User: Which surface of the dTTP/UTP pyrophosphatase from Marinicella does this minibinder cover?

Target: MLASASPRRKQLLEQLGWQVQVQAVDIDETPYPNEPADQYCHRMSIEKAEAAQVQVSIKWPILTADTTVVHHDRILGKPQSVDEAFAVLNQLSGSSHQVYTAVTVVYLGKVHSLMNRSDVKFAKINEAQIHAYIATGEPMDKAGSYGIQGYAAMWIEHISGSYSGIMGLPLFETSQLLNKLDIISPLDVLKTL

Starting binder: MSYSEEEMRELDEIMDEFIAKYAKAGDDEEKRKEAKREFREDFLRWAKRKGEKNFRYPLTLVQ

Advisor: It covers the edges of two target strands, around Gln19 to Gln23 and Pro61 to Leu63, plus a largely hydrophobic surface including Trp60, Ile184 and Val189. The binder's C-terminal strand pairs with both edges, while its two helices lie alongside. All structures and rankings here are computed from predicted interfaces, not measured. Each candidate is compared with the parent, the best design so far.

User: What happens with Ile19Met, Tyr57Arg and Leu59Met together?

Advisor: The candidate ranks worse. In the binder's first helix, Met19 loses isoleucine's contact with target Lys59. On the strand, Arg57 gives up target Trp60 and Pro61 but hydrogen-bonds to Tyr107, while Met59 additionally reaches target Leu63 and Leu178. No single substitution can be blamed.

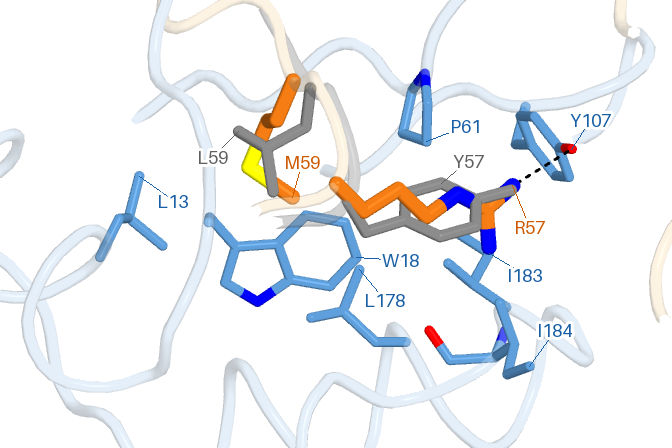
Leu59Met and Tyr57Arg near target Trp18, Pro61 and Tyr107, with old side chains gray, new ones orange and target residues blue. Dashes in these pictures mark polar contacts in a single prediction; a bond that most other predictions lack is treated as absent in the text.

User: And Tyr57Val alone?

Advisor: It ranks better and becomes the parent. Tyrosine lay against target Trp18, Trp60, Pro61, Ile183 and Ile184. Valine keeps Trp18, meets Pro186 and adds a backbone hydrogen bond to target Gly17 beside the one to Gln19. A compact, beta-branched residue may let the strands pair more closely.

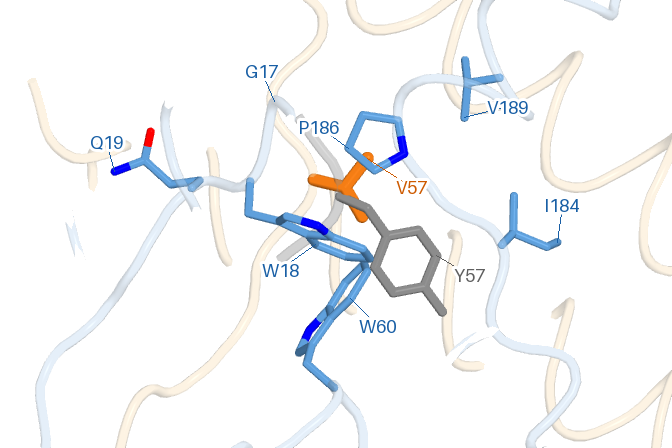
Tyr57Val with target Gly17, Trp18, Gln19 and Pro186.

User: How does Thr60Asn fare?

Advisor: Worse than the parent. Asparagine retains this strand position's backbone bonds to target Pro61 and Leu63, and adds hydrogen bonds to target Gln23 and the Trp60 backbone. Those gains don't explain the drop; threonine's stronger preference for strands might.

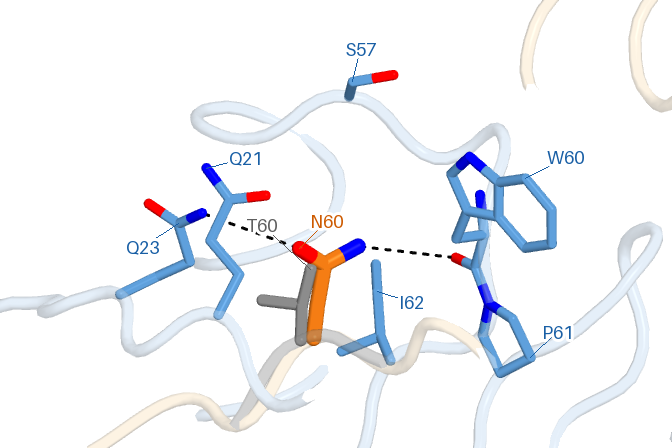
Thr60Asn with target Gln23, Trp60, Pro61 and Ile62.

User: What about Phe55Leu?

Advisor: The ranking is essentially unchanged, so the parent stays. In the loop before the binder's strand, phenylalanine touches target Leu190, and leucine touches both Leu190 and Val189. An aromatic ring seems unnecessary here.

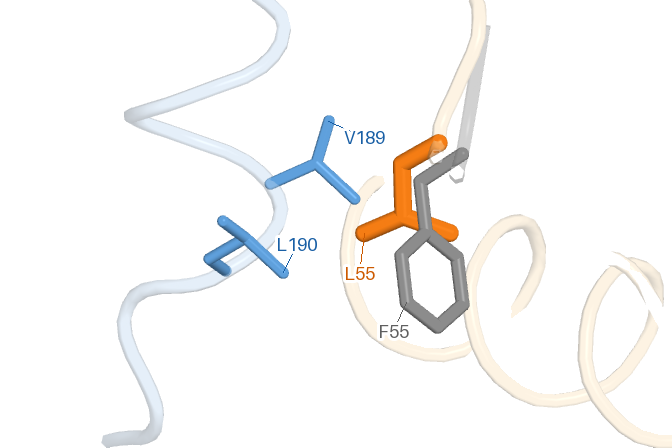
Phe55Leu beside target Val189 and Leu190.

User: Suppose Lys36Phe, Val57Ile and Val62Ile are combined?

Advisor: That combination ranks worse. Phe36, in the binder's second helix, stays beside target Asp182 but cannot form lysine's salt bridge. Ile57 loses the backbone bond to target Gly17, while binder Ile62 adds contacts with target Gln23, Val56 and Ile62. The losses may outweigh the extra packing, though their effects can't be separated.

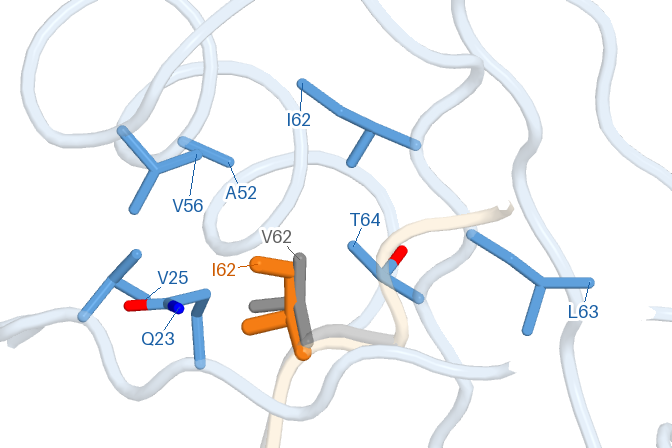
Val62Ile among target Gln23, Val25, Ala52, Val56 and Ile62.

User: What does Pro58Ser do?

Advisor: It ranks far worse. The strand's proline rests against target Trp60, whereas with serine the prediction finds no reliable placement for the binder. Proline probably supplies both a nonpolar surface for the tryptophan and a useful backbone restraint.

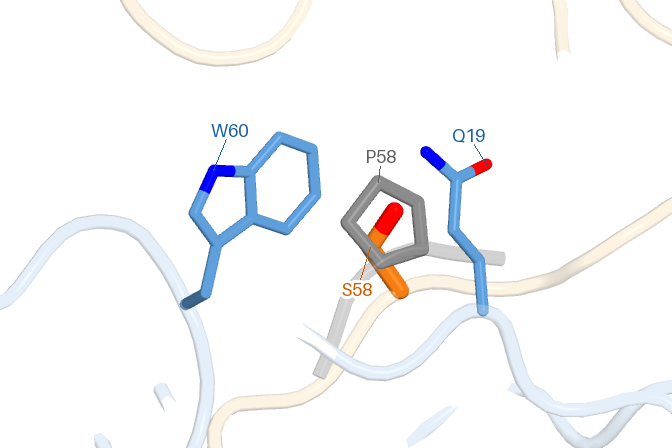
Pro58Ser near target Gln19 and Trp60.

User: And Pro58Tyr?

Advisor: This too ranks far worse. Tyrosine still touches target Trp60, reaches Gln19 and hydrogen-bonds to Gln21, although binder Asp12 loses its hydrogen bond to the tryptophan. With both a small and a large replacement faring badly, proline's particular shape seems to matter.

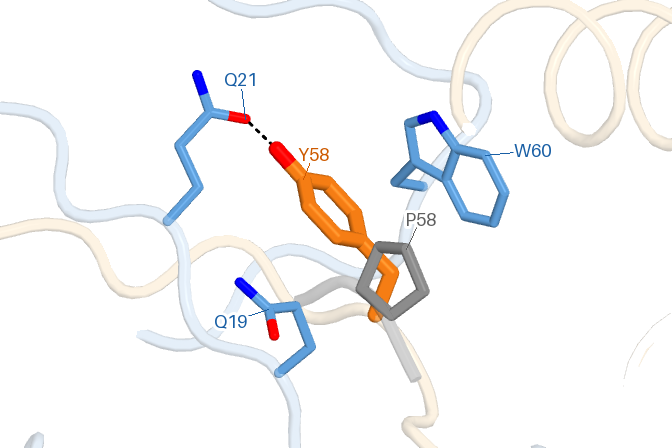
Pro58Tyr with target Gln19, Gln21 and Trp60.

User: Where does Leu59Phe land?

Advisor: Far worse than the parent. Leucine sits on the binder's strand against target Trp18 and Pro61. Phenylalanine keeps these and adds target Leu13 and Leu63, but binder Arg56 loses its hydrogen bond to target Gln19. The ring may be too bulky to sit comfortably here.

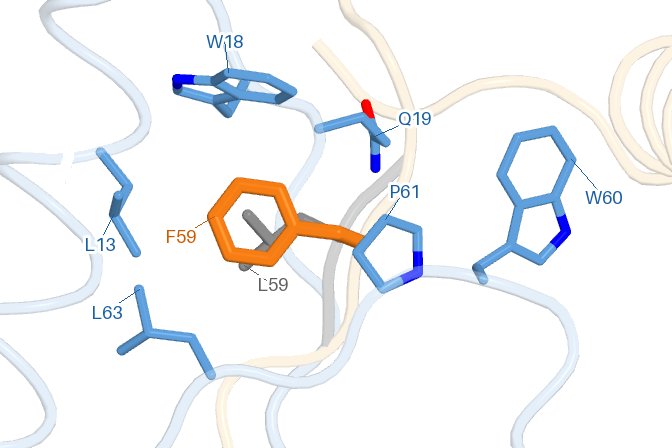
Leu59Phe among target Leu13, Trp18, Pro61 and Leu63.

User: How about Lys36Met?

Advisor: The candidate ranks worse. Methionine still touches target Asp182, but lysine's salt bridge to it disappears, as does the contact with target Ile184. The side chains are similar in shape, which points to the missing charge.

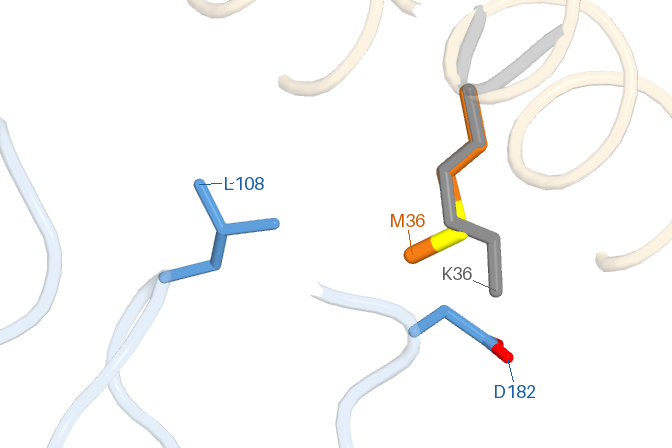
Lys36Met near target Leu108 and Asp182, with the old binder overlaid on the new pose.

User: And Lys36Ile?

Advisor: Again the ranking is worse. Isoleucine only grazes target Asp182 and leaves Ile184. Lysine probably suits this spot because its carbon chain can lie against the hydrophobic residue while its tip pairs with the acid.

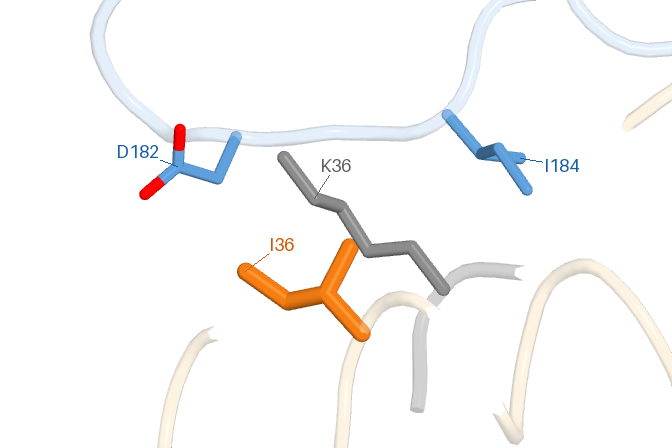
Lys36Ile beside target Asp182 and Ile184.

User: What comes of Arg40Ala, Phe55Pro and Val62Ile?

Advisor: Together they rank better, and all three carry forward. In the binder's second helix, Ala40 stays against target Val189 and Thr192, giving up arginine's Ile184 contact and hydrogen bond to Thr192. Pro55 keeps target Leu190 and may stiffen the loop. Binder Ile62 adds target Ile62 to valine's contacts with Val25, Ala52 and Thr64, perhaps filling that space more fully. Val62Ile also appeared in a candidate that ranked worse, and none of these substitutions can be credited alone.

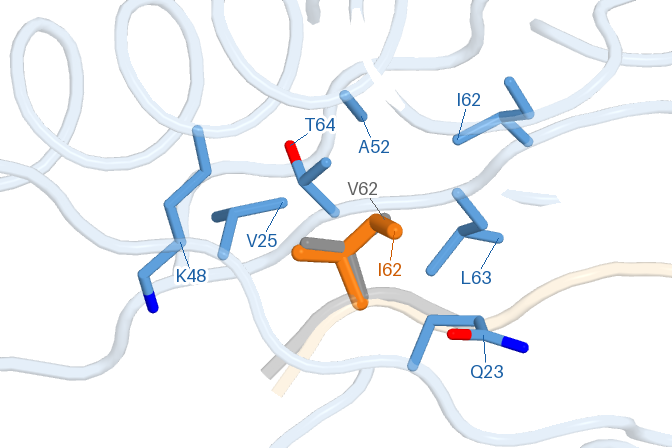
Val62Ile with target Val25, Ala52, Ile62 and Thr64.

User: How does Leu59Asn compare?

Advisor: It ranks worse than the new parent. Asparagine preserves the backbone bonds to target Gln19 and Gln21 and the contacts with Trp18 and Pro61, and also touches target Leu63. Burying a polar amide among those nonpolar groups is probably costly.

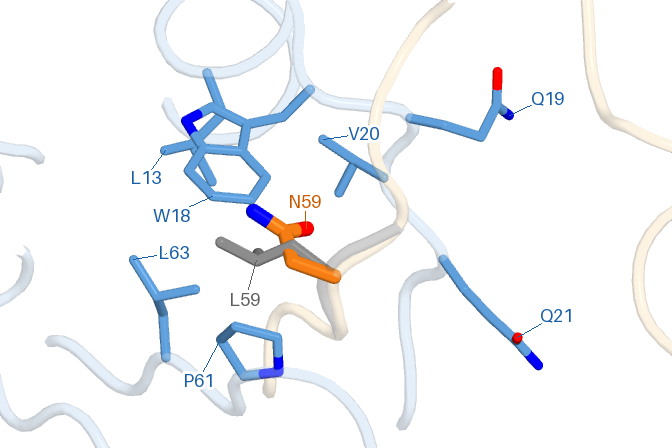
Leu59Asn among target Trp18, Pro61 and Leu63.

User: What about Met15Tyr?

Advisor: This one ranks better and takes over as parent. From the binder's first helix, methionine touched target Lys59, Trp60 and Tyr107. Tyrosine keeps those contacts and adds a hydrogen bond to Tyr107. A broad ring with a polar tip plausibly suits this partly aromatic, partly polar patch.

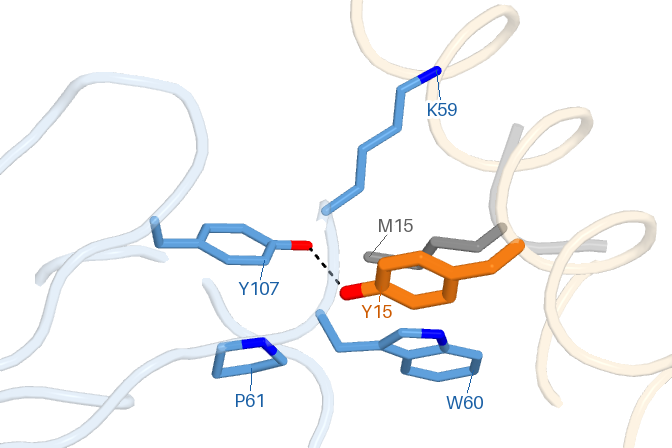
Met15Tyr with target Lys59, Trp60 and Tyr107.

User: And Tyr15Asp?

Advisor: The ranking is worse. Aspartate still touches target Trp60 and hydrogen-bonds to Tyr107, but loses the ring's packing against Lys59 and Tyr107. The hydrogen bond alone is apparently insufficient.

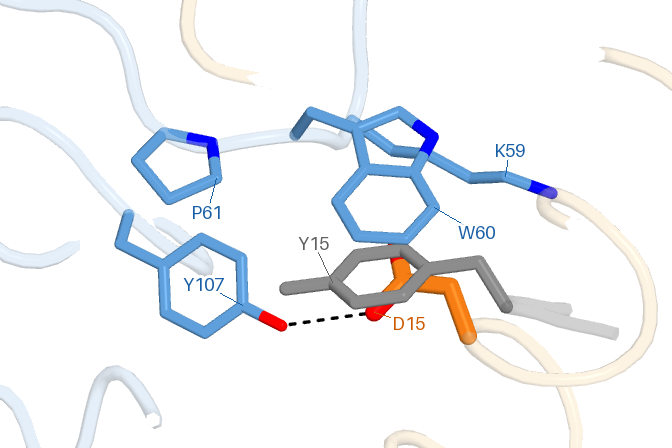
Tyr15Asp with target Lys59, Trp60 and Tyr107.

User: What happens with Lys36Arg, Arg56Gln and Leu59Met?

Advisor: The trio ranks far worse. Arg36 keeps the salt bridge to target Asp182 and adds another to Asp188, and Met59 extends to target Leu63 and Leu178. However, Gln56 in the binder's loop loses arginine's contacts with target Gly17 and Trp18 and its hydrogen bond to Gln19. Binder Tyr15 also parts from target Tyr107. These losses could explain the drop, but the responsible substitution is unclear.

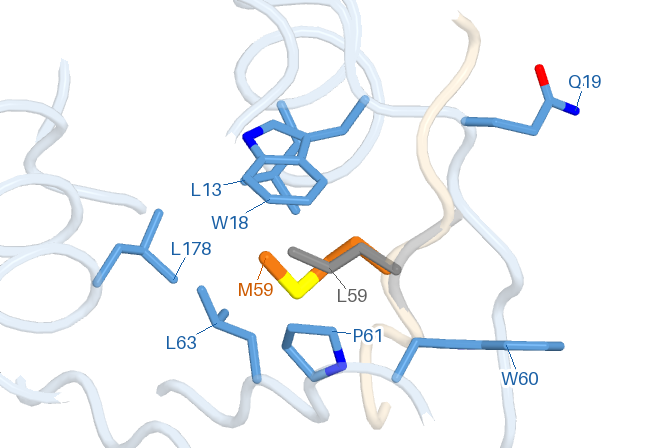
Leu59Met among target Trp18, Pro61, Leu63 and Leu178.

User: And Leu11Met, Lys36Leu and Phe43Tyr?

Advisor: This candidate ranks far worse, leaving the parent in place. In the binder's first helix, Met11 loses leucine's contact with target Trp60. In the second, Leu36 cannot form the salt bridge to target Asp182, and Tyr43 merely brushes target Val189, where phenylalanine sat firmly. The lost charge fits the other uncharged replacements of Lys36, though any of the three could contribute.

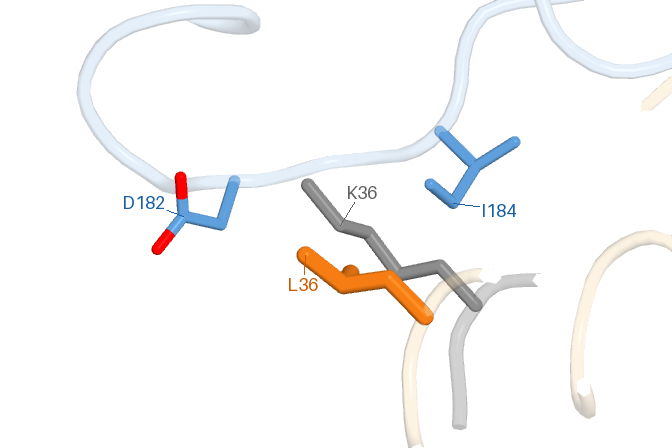
Lys36Leu beside target Asp182 and Ile184.

User: Which design comes out best overall?

Advisor: The one carrying Met15Tyr, Arg40Ala, Phe55Pro, Tyr57Val and Val62Ile. It ranks far better than the start and its interface is predicted with confidence, although real binding is unknown.

Final binder: MSYSEEEMRELDEIYDEFIAKYAKAGDDEEKRKEAKREFAEDFLRWAKRKGEKNPRVPLTLIQ

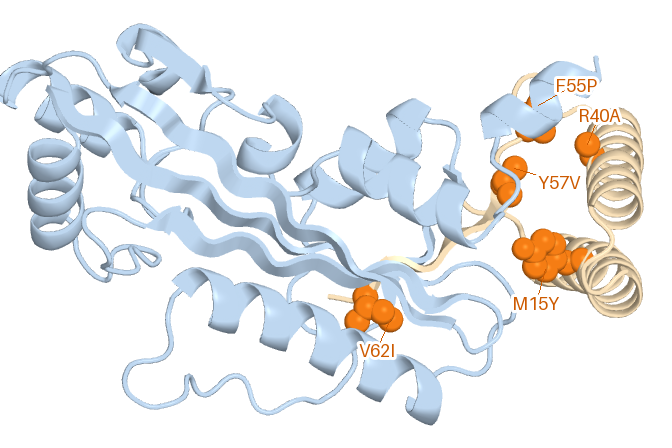
The whole final complex, with the target pale blue, the binder pale orange and side chains that differ from the start as orange spheres.

User: So what does this target want from a binder?

Advisor: The predictions favor a strand whose backbone pairs with target Gly17 to Gln23 on one side and with Pro61 and Leu63 on the other. Along that binder strand, they prefer compact valine at 57, proline at 58 against target Trp60, leucine at 59 against target Trp18 and Pro61, and threonine at 60. Isoleucine fits at 62, as do alanine at 40 and proline at 55, though their benefit appears only in combination.

On the binder's helices, the predictions favor tyrosine at 15, for both packing and hydrogen bonding with target Tyr107, and lysine at 36, to pair with target Asp182. They argue against replacing binder Pro58, putting a bulky ring or polar amide at 59, removing the charge at 36, or trading the ring at 15 for a small acid. Extra contacts alone are a poor guide, since several candidates gain them and still rank worse.